# Shaping a minibinder for an ascorbate-specific EIIA protein

The target is the EIIA component of the ascorbate-specific phosphotransferase system of Vagococcus.

Target sequence: MLKDKLKDNNIIMNGVVNSWEDSITMVSQPLLEEEVIVPNYVDAMINSVKEHGPYIVIGKHLALAHARPEDGANNLGISVLKLANPIEFGNEEMDPVKLVFCLAATDSYSHLNIMKELVSLINDETRLEKLAATDSKEDFKKILFEENLNN

The site spans several helices and loops, mixing hydrophobic and polar side chains. A 91-residue minibinder meets it mainly through binder helices 1, 4 and 5.

Starting binder: MSFTAEEVIDKLIELFEELKEEIKDKDDEEAFEEALEESDVVDKFRELFEEIKEGGDKELYEFAKSIFFILAEFFLSEDQFRILARHVLGR

Modelled complex:
Amino acid sequence: MLKDKLKDNNIIMNGVVNSWEDSITMVSQPLLEEEVIVPNYVDAMINSVKEHGPYIVIGKHLALAHARPEDGANNLGISVLKLANPIEFGNEEMDPVKLVFCLAATDSYSHLNIMKELVSLINDETRLEKLAATDSKEDFKKILFEENLNN
Amino acid sequence: MSFTAEEVIDKLIELFEELKEEIKDKDDEEAFEEALEESDVVDKFRELFEEIKEGGDKELYEFAKSIFFILAEFFLSEDQFRILARHVLGR
Repeated sequence: MLKDKLKDNNIIMNGVVNSWEDSITMVSQPLLEEEVIVPNYVDAMINSVKEHGPYIVIGKHLALAHARPEDGANNLGISVLKLANPIEFGNEEMDPVKLVFCLAATDSYSHLNIMKELVSLINDETRLEKLAATDSKEDFKKILFEENLNN
Repeated sequence: MSFTAEEVIDKLIELFEELKEEIKDKDDEEAFEEALEESDVVDKFRELFEEIKEGGDKELYEFAKSIFFILAEFFLSEDQFRILARHVLGR
């Protein structure tokens, strides 16, 4: 699921941001360009964090930005931002954030397998550290999808 | 004794699926909240969070809260989300 939806255009390497709001804006850009989401969806993601706290920090150093389909999701899509410098979302247990995923879904169930794949990543601290240290999109994809098999 | 992260996701999905069946004919806030008050699903959410909290893994508890909010946004309208979060987490 994740491998099928996360294409080269949806991977932003070494983004430089000044705030967690900027990180959400930046990670959403590929989905905006593809018309997977509309501008209101970005505002909705940011406002939800302001209202409910940084619940989108779902593991050590990883955030999953999302909003509701009616906030402006046209299709199922995902993007990822690897941050040049880690940032604070305000979750003392999980901060700083190094990876921000943005997920758009059109219905209640379409994203569940993507979320389960992300859990596998959260439980693999070595893989997270490798992803955070990677400079190339090609290597990032290999590490994320376990395509680094040499045999 | 303690849950894995994947077990937490699966249990929360099961509860949201149960909730979705109980609310699928409830279009307004009053009907939704009445359905929550008549259902045991809120108690099941609370019990899950208490079990995770009693396990002592602070990161897993924060993860569980994060997944709850994420799933709530997918399953519920904004108003329903606020109502459920208030009943389950006291917010």

All structures and effects on binding here come from computation, not experiment. Each variant is built on the baseline, the best design so far, and compared with it.

## 1. R82A

Does R82A leave the target bound more firmly in the model? No, about as firmly. The binder's Arg82, in helix 5, forms a salt bridge with target Glu51 that alanine cannot, so this pairing seems dispensable. The baseline stays.

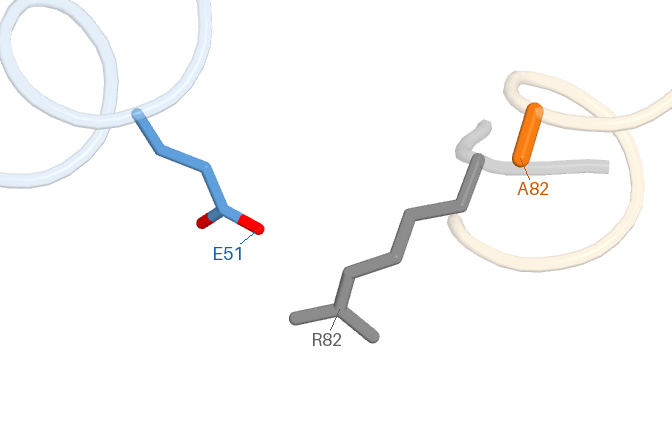
R82A beside target Glu51, with the old side chain gray, the new one orange and target residues blue. These views use one predicted model apiece and draw its polar contacts as dashes; the text follows the consensus of the predictions, so the two can differ.

## 2. I70S and E73Y

Is binding predicted to be better with I70S and E73Y? Yes, better, and both enter the baseline. In helix 4, Tyr73 trades glutamate's side-chain hydrogen bonds for broad packing against target Ser48, His52, Tyr55, Ala67 and Arg68, plus a backbone hydrogen bond to Arg68. The smaller Ser70 gives up target Met115 but hydrogen-bonds through its backbone to target His66. The ring plausibly fills this surface better, though neither swap is tested alone.

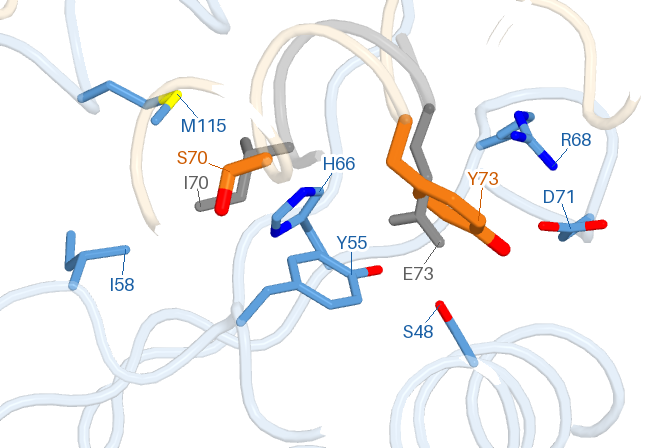
E73Y and I70S among target Ser48, Tyr55, His66, Arg68 and Met115.

## 3. A5Q, S66I and Y73W

How do A5Q, S66I and Y73W affect predicted binding strength? It falls sharply, and the baseline stays. The binder can no longer be placed reliably, so there are no new contacts to read. Isoleucine lacks the hydroxyl that can link Ser66 to the backbone of target Val57, and tryptophan may overfill Tyr73's space, but the cause is unresolved.

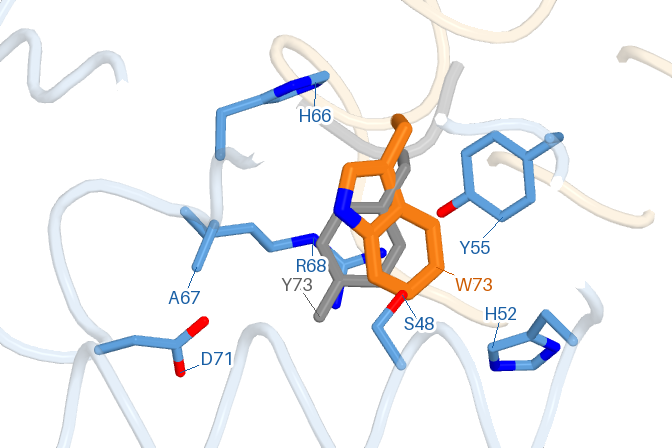
Y73W with target Ser48, His52, Tyr55 and Arg68.

## 4. R91K

Does the R91K variant lose predicted affinity? No, affinity is preserved, and the baseline is unchanged. The binder's terminal Arg91 only grazes target His52, and lysine keeps the charge without any lasting contact.

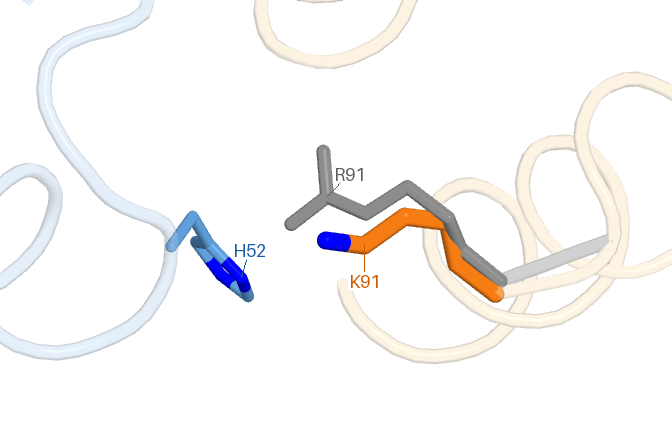
R91K near target His52.

## 5. K53R and F74H

Would K53R and F74H give a firmer modelled hold? No, a looser one, so both are dropped. Binder position 53, in helix 3, makes no stable contact either way. Phe74 packs against target Pro69, Ala105, Asp107, Ser108 and His111, whereas the smaller, more polar histidine keeps only Pro69 and His111, a likely reason for the loss.

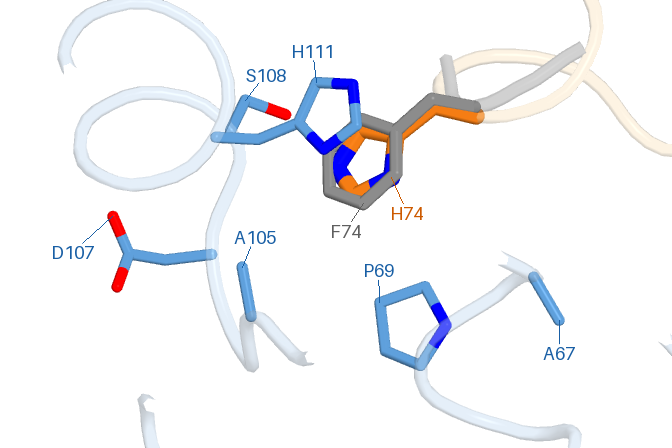
F74H among target Pro69, Ala105, Asp107, Ser108 and His111.

## 6. E62D

Is the binder expected to bind better with E62D? No, about the same. The shorter acid still rests against target Glu93, and the baseline keeps glutamate.

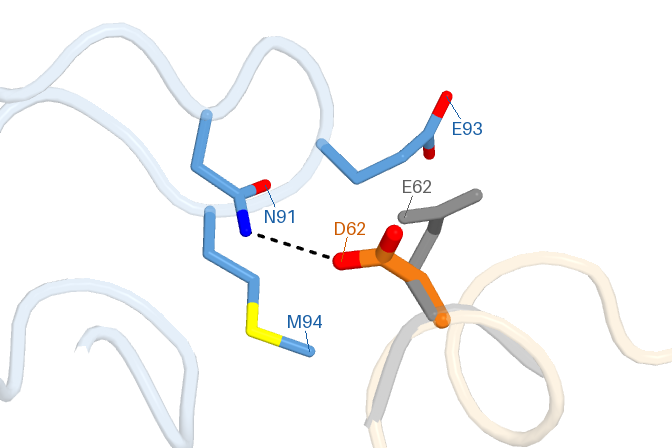
E62D near target Asn91, Glu93 and Met94.

## 7. E6L, E62Y and F63I

What do E6L, E62Y and F63I do to computed binding strength? They leave it much as it was, and none is kept. Leu6 loses a hydrogen bond to target Ser120, Tyr62 still lies against target Glu93, and position 63 shifts from target Val119 to Met94. These positions look tolerant, though effects could cancel.

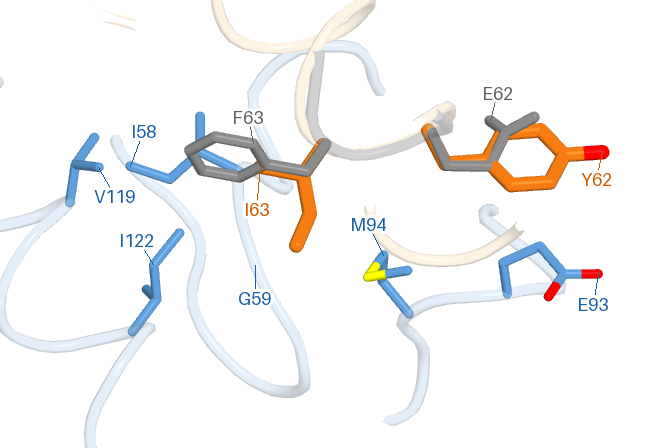
F63I and E62Y near target Glu93, Met94 and Val119.

## 8. E59Q, E62D and F74L

Do E59Q, E62D and F74L cost predicted affinity? Yes, and the baseline stays. Neutral Gln59 loses the salt bridge with target Lys60. Leu74 reaches target His66 but leaves Pro69, Ala105 and Asp107. Since E62D alone changes little, suspicion falls on the lost ring or salt bridge.

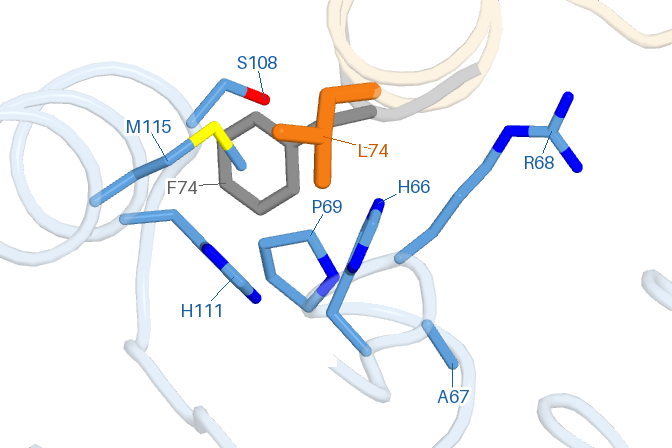
F74L among target His66, Pro69, Ser108 and His111.

## 9. S70Y and L76W

Is the target held more firmly in the model with S70Y and L76W? No, less firmly, and neither is kept. Tyr70 reaches target Leu64, Leu103, His111 and Met115, but the backbone hydrogen bonds from binder position 70 to target His66 and loop position 76 to target Arg68 disappear. Tyr73 also leaves target Tyr55. The added bulk may unseat its neighbours.

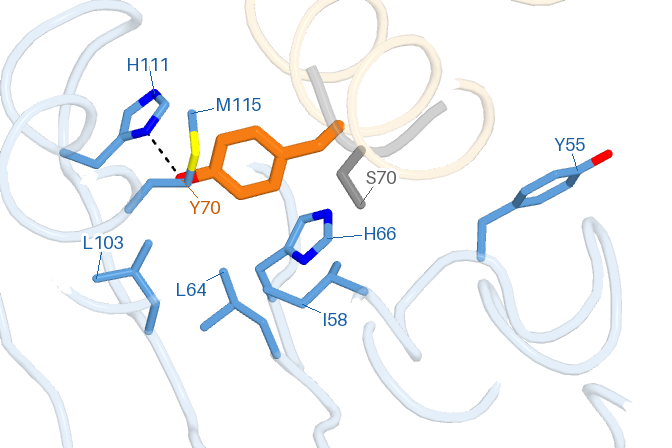
S70Y among target Leu64, His66, Leu103, His111 and Met115.

## 10. S66N

Does S66N make for better predicted binding? Yes, and it joins the baseline. Like serine, Asn66 hydrogen-bonds to the backbone of target Val57, but it also bonds to target Asn91 and packs against Tyr55. The longer amide, both donor and acceptor, appears well suited to bridging these loops.

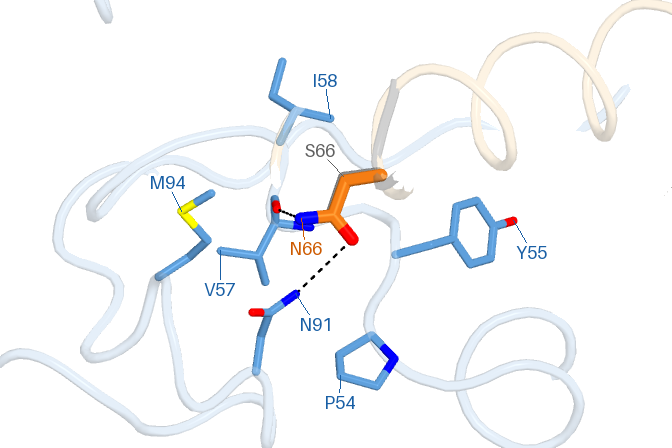
S66N among target Tyr55, Val57, Ile58 and Asn91.

## 11. F74H

What is the impact of F74H alone on modelled binding strength? It decreases, so Phe74 stays. Histidine gains a hydrogen bond to target Ser108 but loses packing on Pro69 and Asp107, while Tyr73 slips off target His52. The polar bond apparently cannot replace the phenyl ring's coverage.

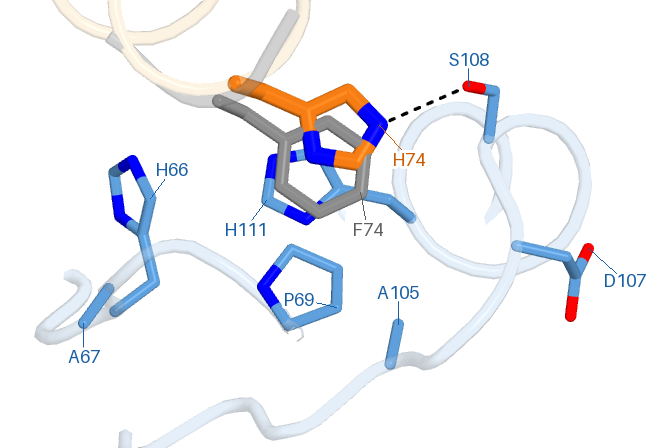
F74H beside target Pro69, Asp107, Ser108 and His111.

## 12. A5L, I9Y and E17L

Does a variant with A5L, I9Y and E17L lose predicted affinity? No, it gains, and becomes the baseline. In helix 1, Leu5 packs against target Ile122 and Asn123, where alanine hardly reaches the surface. Tyr9 retains isoleucine's packing on target Met115, Lys116 and Val119 and adds a hydrogen bond to the Leu112 backbone. Position 17 has no stable contact before or after. A closer fit between helices is plausible, but no swap is isolated.

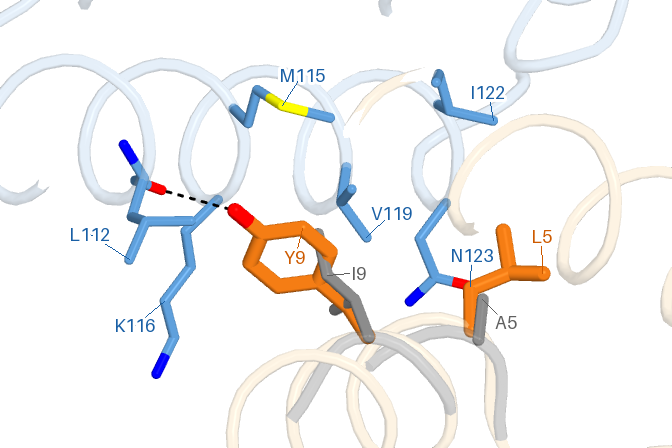
I9Y and A5L along target Leu112, Met115, Val119, Ile122 and Asn123.

## 13. E62L, N66W and Y73Q

Would E62L, N66W and Y73Q tighten the computed grip? No, it is far weaker, and the baseline stays. Leu62 and Trp66 both forfeit hydrogen bonds to target Asn91, and Trp66 also loses the bond to Val57 despite new hydrophobic contacts. Gln73 hydrogen-bonds to target Ser48 and Tyr55 but gives up most of the ring's packing. Disturbing positions 66 and 73 together probably explains the drop.

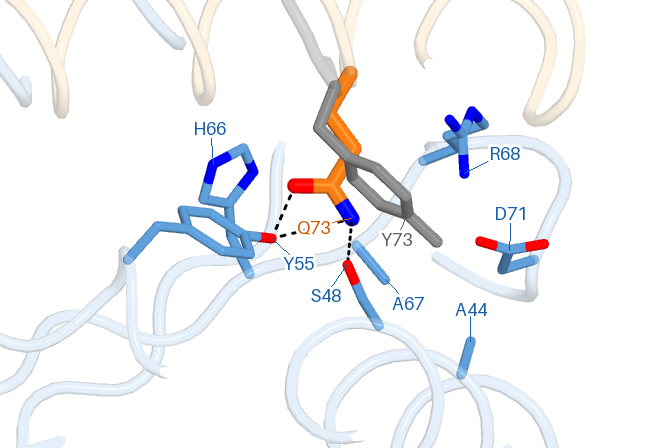
Y73Q among target Ser48, Tyr55, Ala67 and Arg68.

## 14. E62P, F69Y and S70A

Is predicted binding better with E62P, F69Y and S70A? No, worse, so all are discarded. Tyr69 and Ala70 keep their predecessors' contacts, including those with target Tyr55. Pro62 loses target Asn91 and Met94, and Glu59's salt bridge with target Lys60 breaks. Proline may distort helix 4, since it lacks a backbone hydrogen-bond donor.

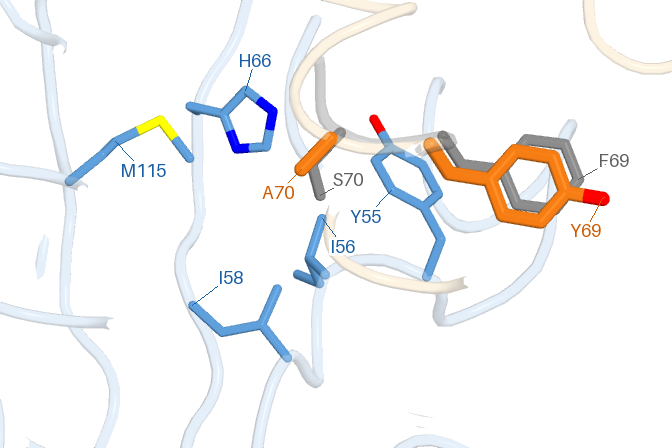
S70A and F69Y near target Tyr55 and His66.

## 15. E6V

How does E6V change expected binding strength? Hardly at all, and the baseline stays. Valine merely brushes the target, so Glu6's hydrogen bond to target Ser120 seems to contribute little.

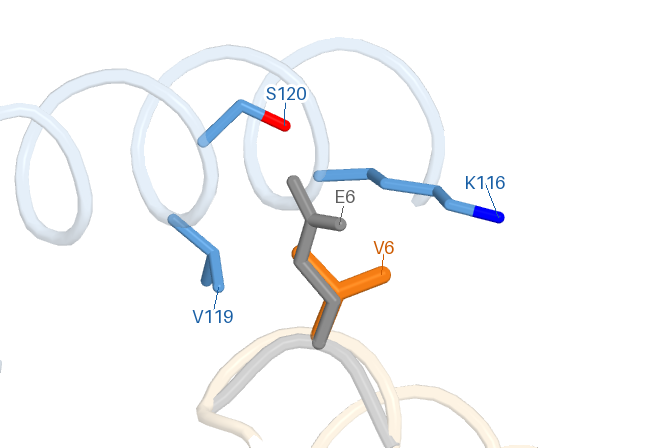
E6V near target Lys116, Val119 and Ser120.

## 16. E6S and F81G

Is predicted affinity lost with E6S and F81G? Yes, and neither is kept. Ser6 loses the bond to target Ser120, which E6V suggests is expendable. Gly81 removes packing on target His52, and Tyr73 loses its contacts with target Ser48 and Ala67 and its backbone bond to Arg68. Glycine, which also destabilizes helices, is the likelier cause.

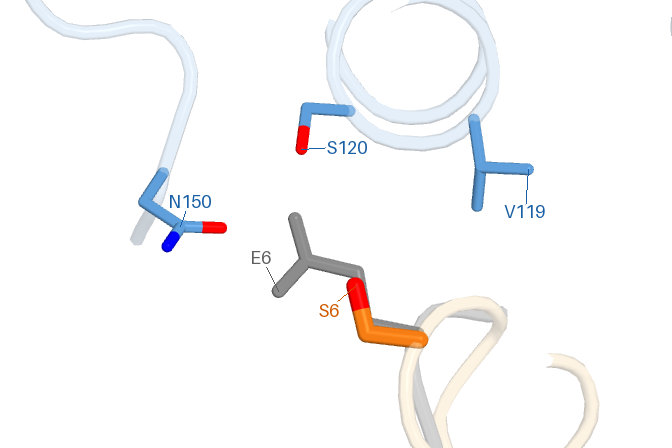
E6S near target Val119 and Ser120.

## 17. V41F, E62A and F63M

Do V41F, E62A and F63M hold the target more firmly in the model? No, about as firmly, so the baseline stands. Binder position 41 stays off the interface, Ala62 loses the hydrogen bond to target Asn91, and Met63 trades target Val119 for Gly59 and Met94. This suggests that losing Glu62's bond does not by itself explain the proline variant's decline.

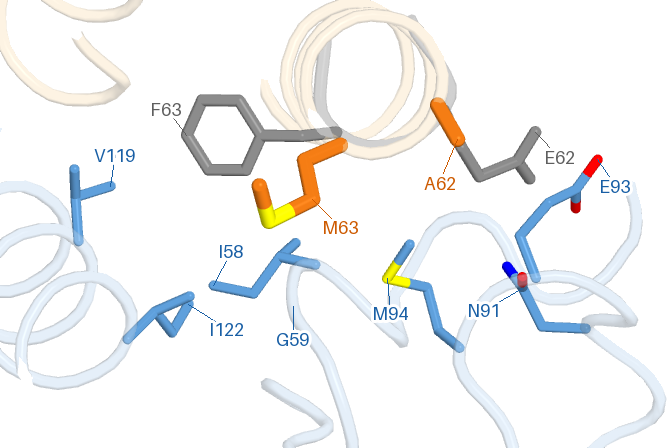
F63M and E62A near target Gly59, Asn91, Glu93, Met94 and Val119.

## 18. E6V and E59L

Is binding computed to be better with E6V and E59L? No, about the same, and neither is kept. Val6 again only skims the target. Leu59 replaces the salt bridge with packing on target Lys60, Glu93 and Met94, while Asn66 loses its bond to target Asn91. Neither interaction appears essential, though the new packing may compensate.

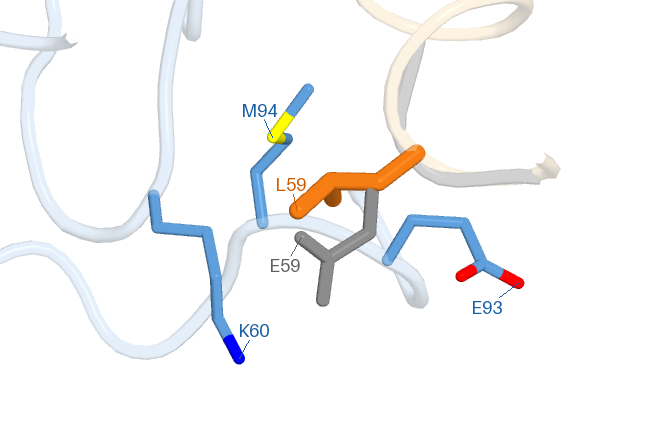
E59L beside target Lys60, Glu93 and Met94.

## What this target wants

The best design is variant 12, carrying A5L, I9Y, E17L, S66N, I70S and E73Y. It is predicted to bind far better than the start, with a confidently modelled interface.

Final binder: MSFTLEEVYDKLIELFLELKEEIKDKDDEEAFEEALEESDVVDKFRELFEEIKEGGDKELYEFAKNIFFSLAYFFLSEDQFRILARHVLGR

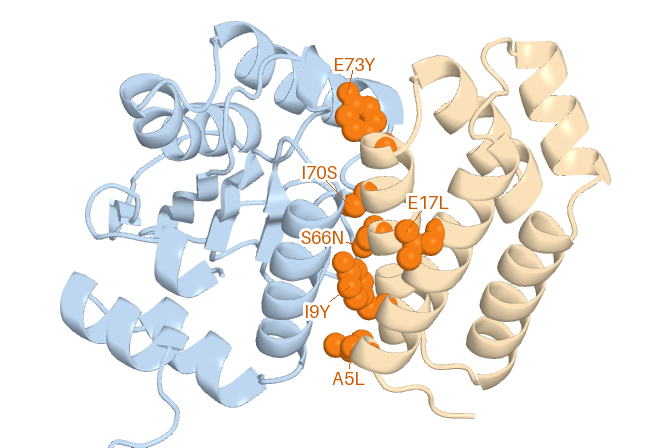
The final complex, with the target pale blue, the binder pale orange and side chains changed from the start as orange spheres.

The predictions favor an interface centred on binder helix 4: asparagine at 66 bonding to the target's Val57 backbone, a small residue at 70, tyrosine at 73 spread between target Ser48 and Arg68, and phenylalanine at 74 against target Pro69 and His111. They also favor Leu5 and Tyr9, tested only together with Leu17, along the target helix bearing Val119, and retaining Phe81 against target His52.

Binder positions 6, 59, 62, 63, 82 and 91 accept some substitutions with little predicted change. Avoid histidine at 74 and, on evidence from combined swaps, leucine there, bulky residues at 66 or 70, tryptophan or glutamine at 73, and proline or glycine within the contacting helices.